# Mutating a minibinder against CheX

The target was chemotaxis protein CheX from a Myxococcales bacterium.

Target sequence: MINEQQISDVTLEVWSTMLEGEPAPAELAPAESYVSASVSISGAWHGTVLINCSTDLASSVACSMFELEREDLDDELISDAIGELANMIGGALKCLIPGSCTLSMPTVIKHLRVDDIRYPNQTPGATRAFTVGGQALRVVVLRGEGQPVSAVA

Starting binder: DDENSPRGKKRRLRAAKRQILKDLKREFLGDDDDDDDLSDAELQDFLNAAQMRVLMIQMKEFRESLRQ

A model of the two together, with the target as the first chain:
Amino acid sequence: MINEQQISDVTLEVWSTMLEGEPAPAELAPAESYVSASVSISGAWHGTVLINCSTDLASSVACSMFELEREDLDDELISDAIGELANMIGGALKCLIPGSCTLSMPTVIKHLRVDDIRYPNQTPGATRAFTVGGQALRVVVLRGEGQPVSAVA
Amino acid sequence: DDENSPRGKKRRLRAAKRQILKDLKREFLGDDDDDDDLSDAELQDFLNAAQMRVLMIQMKEFRESLRQ
Repeated sequence: MINEQQISDVTLEVWSTMLEGEPAPAELAPAESYVSASVSISGAWHGTVLINCSTDLASSVACSMFELEREDLDDELISDAIGELANMIGGALKCLIPGSCTLSMPTVIKHLRVDDIRYPNQTPGATRAFTVGGQALRVVVLRGEGQPVSAVA
Repeated sequence: DDENSPRGKKRRLRAAKRQILKDLKREFLGDDDDDDDLSDAELQDFLNAAQMRVLMIQMKEFRESLRQ
């Protein structure tokens, strides 16, 4: 079963190899809005990996991932970057699960409150919050099968 | 819309990811003529943890090459 240390190790590895900044374990920092992505894992194990980024962090990720400046960004590029982040973190976490599993395409959602996205049929599992340059990052693993229910579409 | 525009850089990075995924699958699991029919997600599902790390490192190296 995926635990908090595994979440921390994978998150730090993704940042050190693909992005700029150093995630530090911390309580989730306040943010005015979020760009979040989720990927589902299915097969030998069923669950969801959810990544919450403050909008400012999501912009920084997009710049690092695509070698762009902030003035070059638009919402689609930011969404694509956060989706790819979910692919990488989710894919690395999936590899830690015994047995054959597959990873879904990412779902990317913009929202105002960190808990606006709900998973009514899934049970919370391990979670880890970080700051990256003072910006909010959270990685959540949910157990069970289900699809997210957005508070606002 | 040229290769150095924001969308062009994204397309080049996506294409590089796909090529790296195909090379990793071929190196460790053998060549399959049907690999061109697989999506990036399906190709990525074949990778183990070590191969995922290689993917990330090679994507970083490609991204750094775009700075030239």

All structures, and all judgments of whether binding rose, fell or held, were computed rather than measured.

## 1. Leu55Lys

Leu55, in the binder's third helix, packed against target Met88. Checked in silico, Leu55Lys looked like a severe downgrade. The candidate could not be placed on the target with confidence, probably because a charged amine made a poor partner for the greasy methionine.

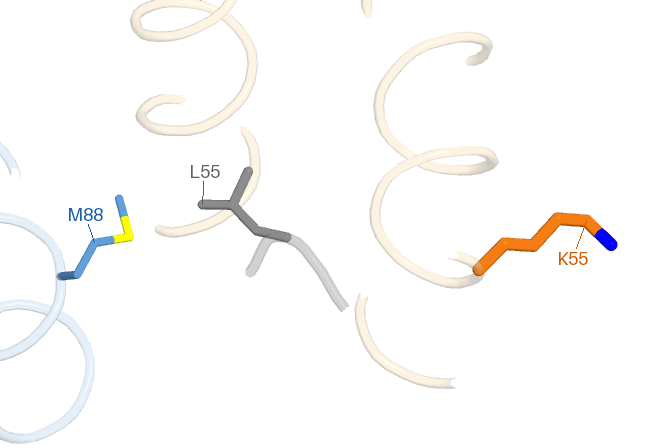
Leu55Lys overlaid on the parent's pose near Met88, with the old side chain gray, the new one orange and target residues blue. Here and below, any dashes link polar atoms that lie close in one sampled model; the text goes by what most predictions agree on, which may be fewer bonds.

## 2. Leu55Tyr

Leu55Tyr replaced the same Met88 partner with an aromatic ring. With tyrosine in the binder, predicted affinity fell. Tyr55 hydrogen-bonded to target Glu84 but no longer packed on Met88, and the polar contact apparently did not repay the lost hydrophobic fit.

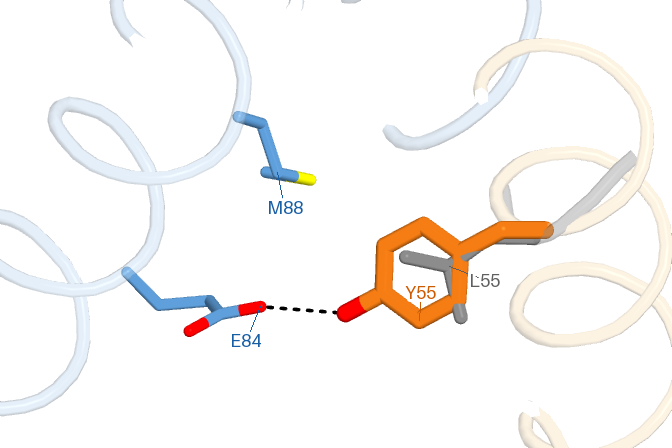
Leu55Tyr with target Glu84 and Met88.

## 3. Asp45Asn, Ala49Ile, Lys60Thr

Asp45, in the binder's second helix, formed a salt bridge with target Lys94, packed on Thr102 and hydrogen-bonded to the Leu103 backbone. In the third helix, Ala49 grazed target Cys95 and Lys60 lay against Thr17. Relative to the parent sequence, this candidate was predicted to bind far worse. Neither Asn45 nor Ile49 held a steady contact, and Thr60 only brushed Thr17. Losing the aspartate's network was a plausible cause, though no mutation was tested alone.

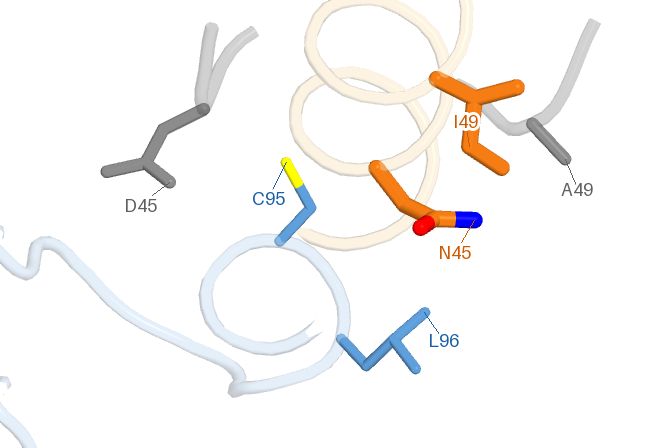
Asp45Asn and Ala49Ile near target Cys95 and Leu96, with the parent overlaid on the new pose.

## 4. Leu13Trp

Leu13, in the binder's first helix, rested on target Phe66. After Leu13Trp, modelled binding improved, and the candidate became the parent sequence. Trp13 packed on target Met65, Phe66 and Glu84 and hydrogen-bonded to the Met65 backbone, while binder Arg14 gained a salt bridge to Glu84. The broad ring probably covered surface that leucine could not reach.

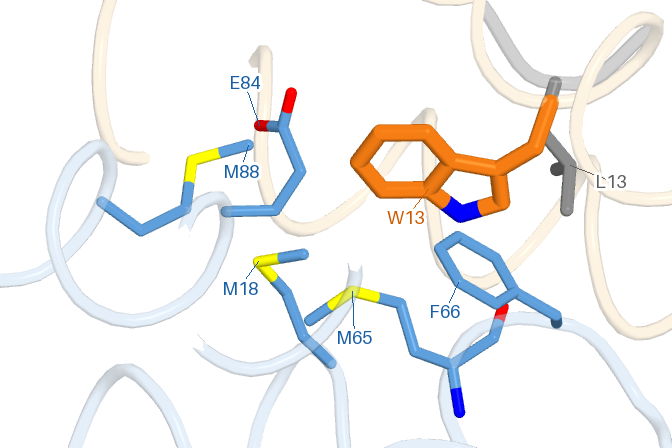
Leu13Trp among target Met18, Met65, Phe66, Glu84 and Met88.

## 5. Trp13Phe

Trp13Phe removed the indole nitrogen, and with it the bond to the target's Met65 backbone. The computed verdict was a probable wash, so tryptophan stayed. Phe13 kept the same packing partners and added target Met18, suggesting that aromatic bulk mattered more than the hydrogen bond.

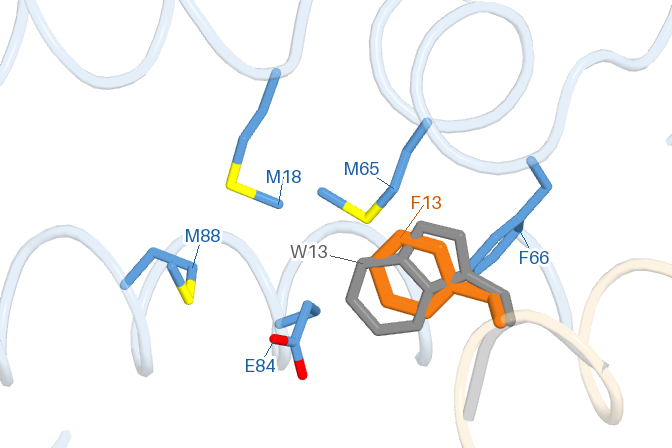
Trp13Phe with target Met18, Met65, Phe66, Glu84 and Met88.

## 6. Trp13Tyr, Leu43Met, Ile57Asn

Besides exchanging the ring beside target Met65 and Phe66, this candidate altered Leu43, which had no stable target contact, and Ile57, which packed on target Thr17. The set made no real difference to predicted binding and was not kept. Tyr13 packed as phenylalanine had and hydrogen-bonded to target Glu84, Met43 stayed unengaged, and Asn57 only skimmed Thr17. Position 13 again seemed content with another aromatic.

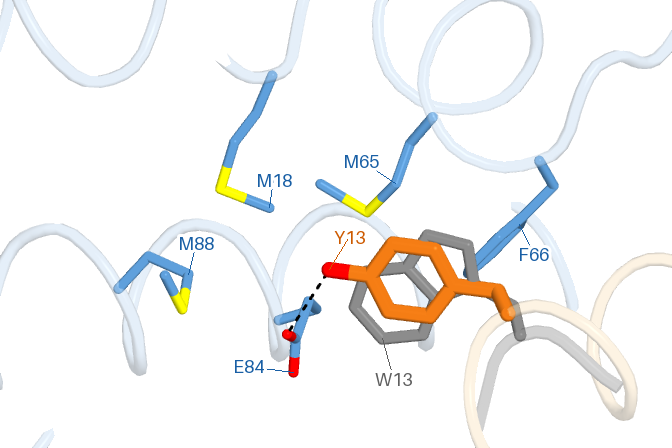
Trp13Tyr with target Met18, Met65, Phe66, Glu84 and Met88.

## 7. Arg14Phe

Arg14, in the binder's first helix, paired with target Glu84. In silico, Arg14Phe looked neutral, and arginine remained. Phe14 packed on target Phe66 and Glu84, and binder Lys10 picked up a salt bridge to target Glu76, which together may have offset the lost ion pair.

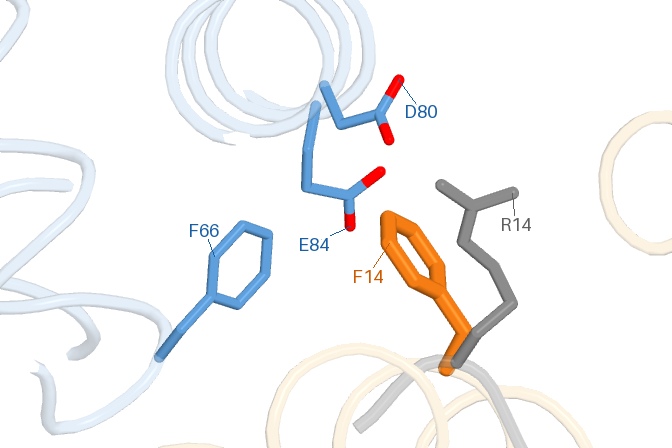
Arg14Phe with target Phe66, Asp80 and Glu84.

## 8. Met56Arg, Lys60Glu, Arg63Tyr

Along the binder's third helix, Met56 packed on target Val14 and Met18, and Lys60 on Thr17. Arg63 bridged to target Glu20 and Glu67 and hydrogen-bonded to the Ser64 backbone. With all three mutations, predicted affinity dropped steeply, and no reliable pose emerged. Putting a charge on a hydrophobic patch and removing positive charge near glutamates could each have contributed.

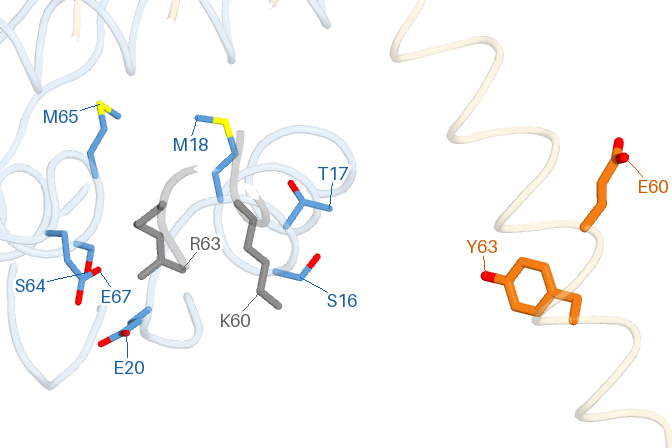
Arg63Tyr and Lys60Glu overlaid on the parent's pose, near target Thr17, Met18, Glu20, Ser64 and Glu67.

## 9. Arg14Lys, Arg53His, Leu55Arg

Binder Arg14 and Arg53 formed salt bridges with target Glu84 and Glu13, respectively, and Leu55 touched Met88. Against the parent sequence, the candidate was expected to bind much worse. Its position on the target was uncertain. Leu55Arg was the natural suspect, given the result with lysine there, but the other mutations could not be cleared.

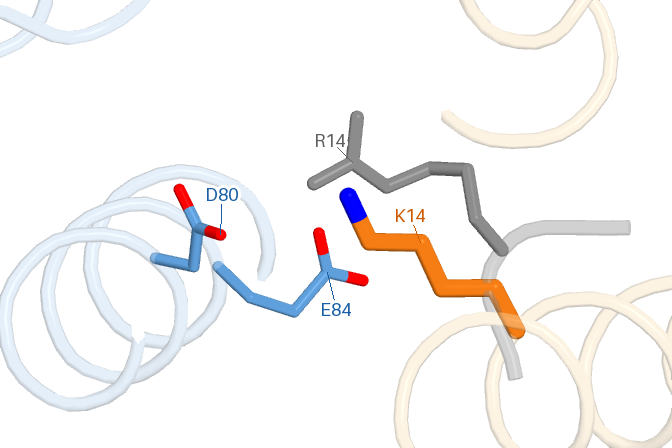
Arg14Lys with target Asp80 and Glu84.

## 10. Arg63Lys

Arg63Lys shortened the binder side chain that reached target Glu20, Ser64, Met65 and Glu67. Modelled binding remained comparable, and the parent sequence stood. Lys63 lost the salt bridges but hydrogen-bonded to target Ser64 and the Met18 backbone, so a long, basic donor seemed sufficient.

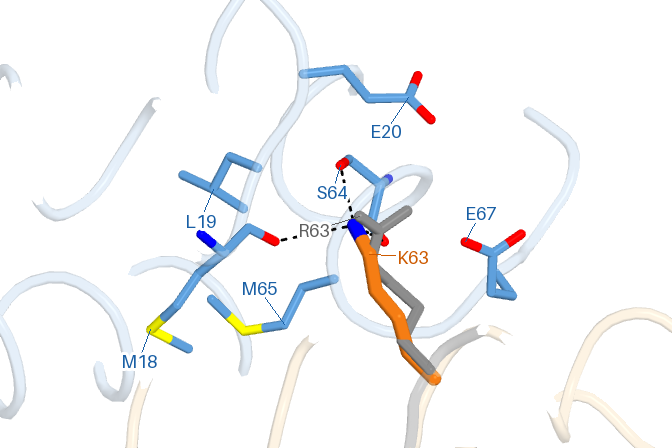
Arg63Lys with target Met18, Glu20, Ser64, Met65 and Glu67.

## 11. Lys9His

Lys9, in the binder's first helix, hydrogen-bonded to the target's Glu67 backbone and packed on Leu68. Lys9His came out as a likely draw in the prediction and was left behind. His9 kept both interactions and also bonded to the target's Phe66 backbone, suggesting that this loop edge needed a hydrogen-bonding partner more than a charge.

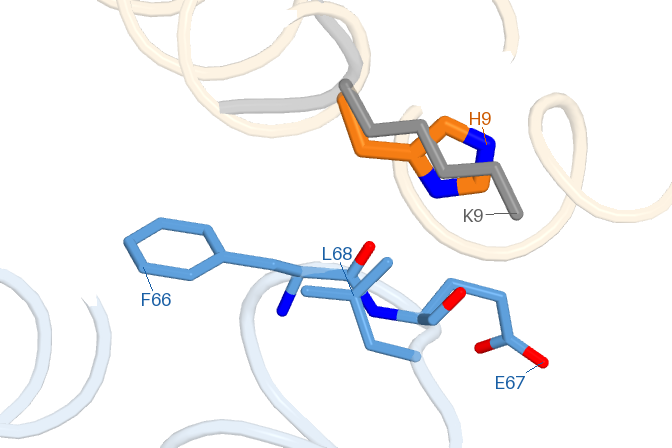
Lys9His with target Phe66, Glu67 and Leu68.

## 12. Asn48Glu

Asn48, in the loop before the binder's third helix, made only glancing contact with target Cys95. Asn48Glu left predicted binding essentially unchanged and was not adopted. Glu48 was just as peripheral, which probably explained why the added charge was tolerated.

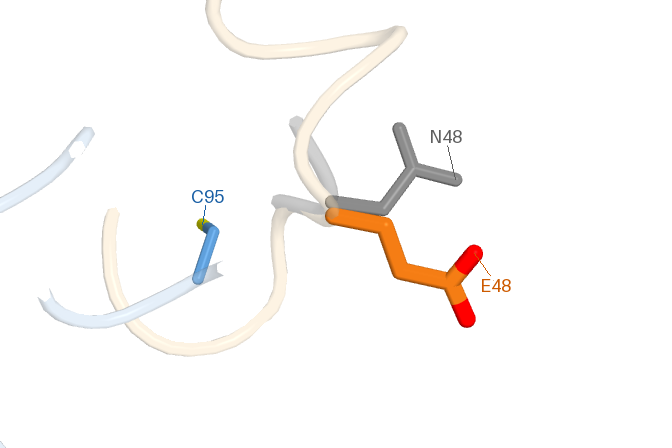
Asn48Glu beside target Cys95.

## 13. Leu55Ile

Leu55Ile moved the branch point of the side chain lying on target Met88. Computationally, it looked like a major step down. Ile55 made no lasting target contact, and binder Lys17 also lost its packing on Met88. Hydrophobicity alone was apparently not enough; leucine's shape seemed to matter.

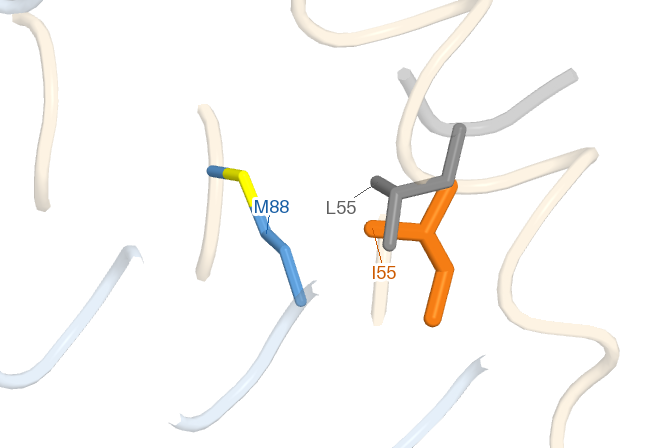
Leu55Ile beside target Met88.

## 14. Pro6Val

Pro6, near the start of the binder's first helix, packed on target Leu68 and Asp72. With Pro6Val in place, predicted affinity fell sharply. Val6 kept both partners and added target Leu77, so the contacts did not explain the loss.

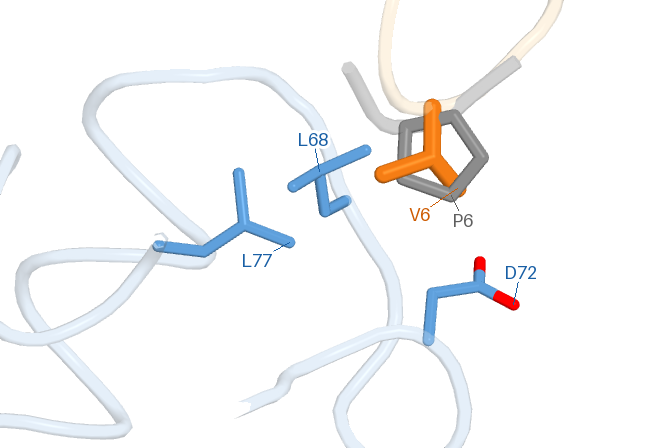
Pro6Val with target Leu68, Asp72 and Leu77.

## 15. Arg7His, Ala41Asn, Ser65Thr

In the binder's first helix, Arg7 formed salt bridges with target Asp74 and Glu76. Ala41, in the second, barely reached target Leu103, and Ser65, in the third, had no steady partner. Compared with the parent sequence, this candidate was predicted to bind better, and it took over as parent.

His7 hydrogen-bonded to target Asp74 and packed on Glu76 and Leu77. Asn41 bonded to the target's Ser104 backbone and packed on Met105, while Thr65 stayed clear. Either new set of contacts could have helped, but their shares could not be separated.

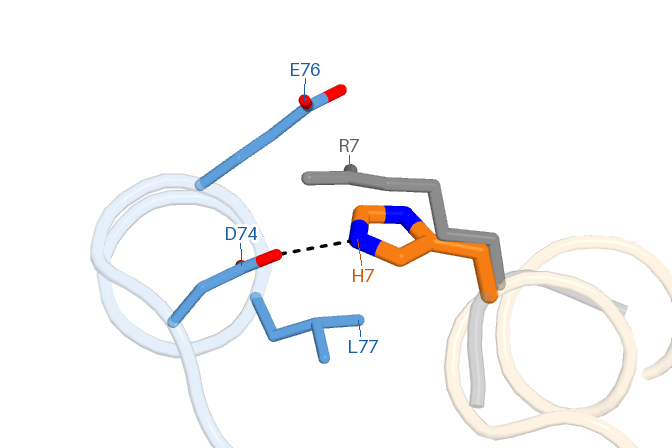
Arg7His with target Asp74, Glu76 and Leu77.

## 16. Arg14Asn, Leu55Val, Arg67Tyr

Binder Arg14 now bridged target Asp80 and Glu84, Leu55 still met Met88, and Arg67, at the end of the third helix, lay on Glu67. After these mutations, modelled binding deteriorated greatly. Asn14 scarcely reached Glu84, Val55 lost Met88, and Tyr67 kept its predecessor's contact. Valine echoed isoleucine at position 55, although the lost salt bridges may also have counted.

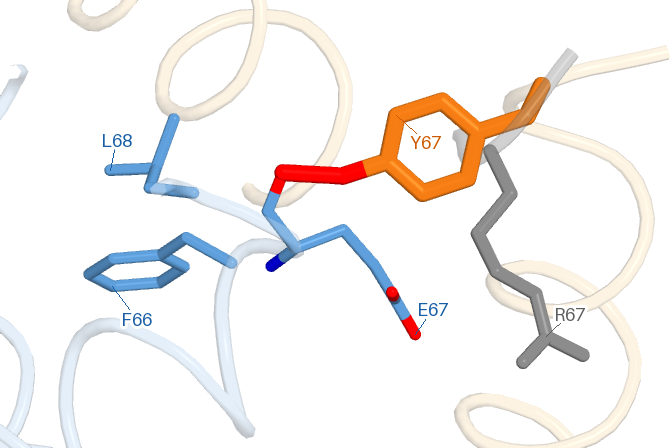
Arg67Tyr with target Phe66, Glu67 and Leu68.

## 17. Pro6Ala

Pro6Ala trimmed the binder residue resting on target Leu68 and Asp72. The prediction was a probable tie, and proline was retained. Ala6 touched only Leu68. The proline ring thus seemed dispensable, and valine's trouble may have been its branched shape in this helix.

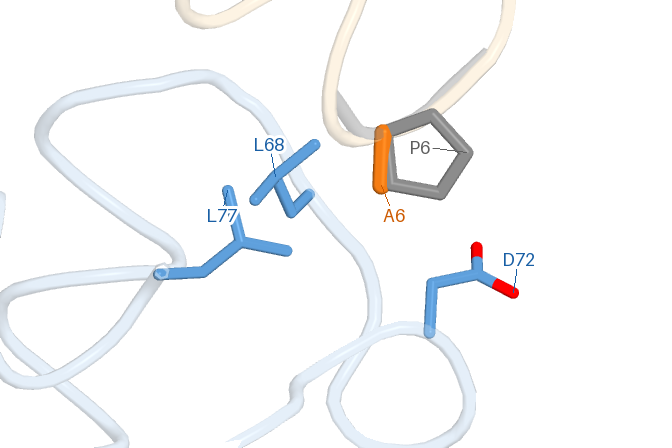
Pro6Ala with target Leu68, Asp72 and Leu77.

## 18. Lys17Tyr, Asn41Phe, Met56Ile

Lys17, in the binder's first helix, paired with target Glu84 and packed on Met88. Asn41 engaged target Ser104 and Met105, and Met56 covered Val14 and Met18. Together, the mutations were predicted to impair binding severely.

Tyr17 hydrogen-bonded to target Asn87 instead, Phe41 spread over Asn87 and Ser104 through Pro106 without the backbone bond, and Ile56 traded Val14 for Thr17. Binder Lys17's contact with Met88 was gone, as were those of Met52 and Leu55. Uncovering that methionine was a likely cost, though no single mutation could be blamed.

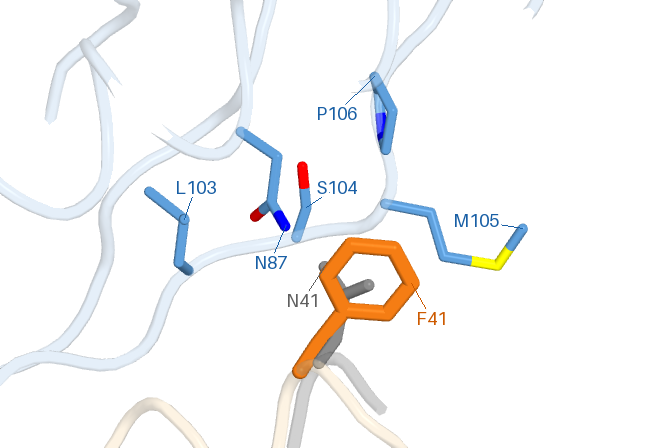
Asn41Phe with target Asn87, Leu103, Ser104, Met105 and Pro106.

## The final design and what CheX wanted

Candidate 15, carrying Arg7His, Leu13Trp, Ala41Asn and Ser65Thr, was the best overall. It was predicted to bind far better than the starting binder, with a confidently modelled interface.

Final sequence: DDENSPHGKKRRWRAAKRQILKDLKREFLGDDDDDDDLSDNELQDFLNAAQMRVLMIQMKEFRETLRQ

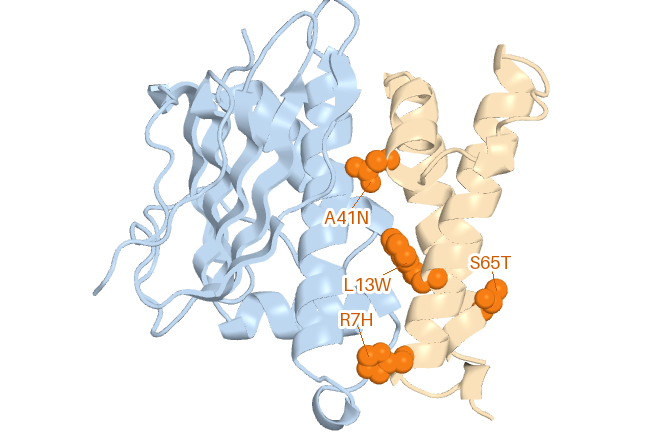
The final complex, with the target pale blue, the binder pale orange and side chains that differ from the start as orange spheres.

The predictions favored a hydrophobic center: leucine at binder position 55 on target Met88, and an aromatic at 13 against target Met65 and Phe66. Binder Met52 and Met56 extended this packing over target Met88, Val14 and Met18.

Around it, the favored design met target acids with basic residues: Lys10, Arg14 and Lys17 at Asp80 and Glu84, Arg53 at Glu13, and Arg63 at Glu20 and Glu67. Binder Asp45 paired with target Lys94, Asn41 bonded to the Ser104 backbone, and His7 to Asp74, though these three were only changed alongside other mutations. There was latitude for histidine at 9, phenylalanine at 14, glutamate at 48 and lysine at 63.

The predictions argued against charged, aromatic or beta-branched replacements for Leu55, and against valine at 6, where proline or alanine served. Less certainly, they discouraged disturbing Asp45, Met56 or Lys60.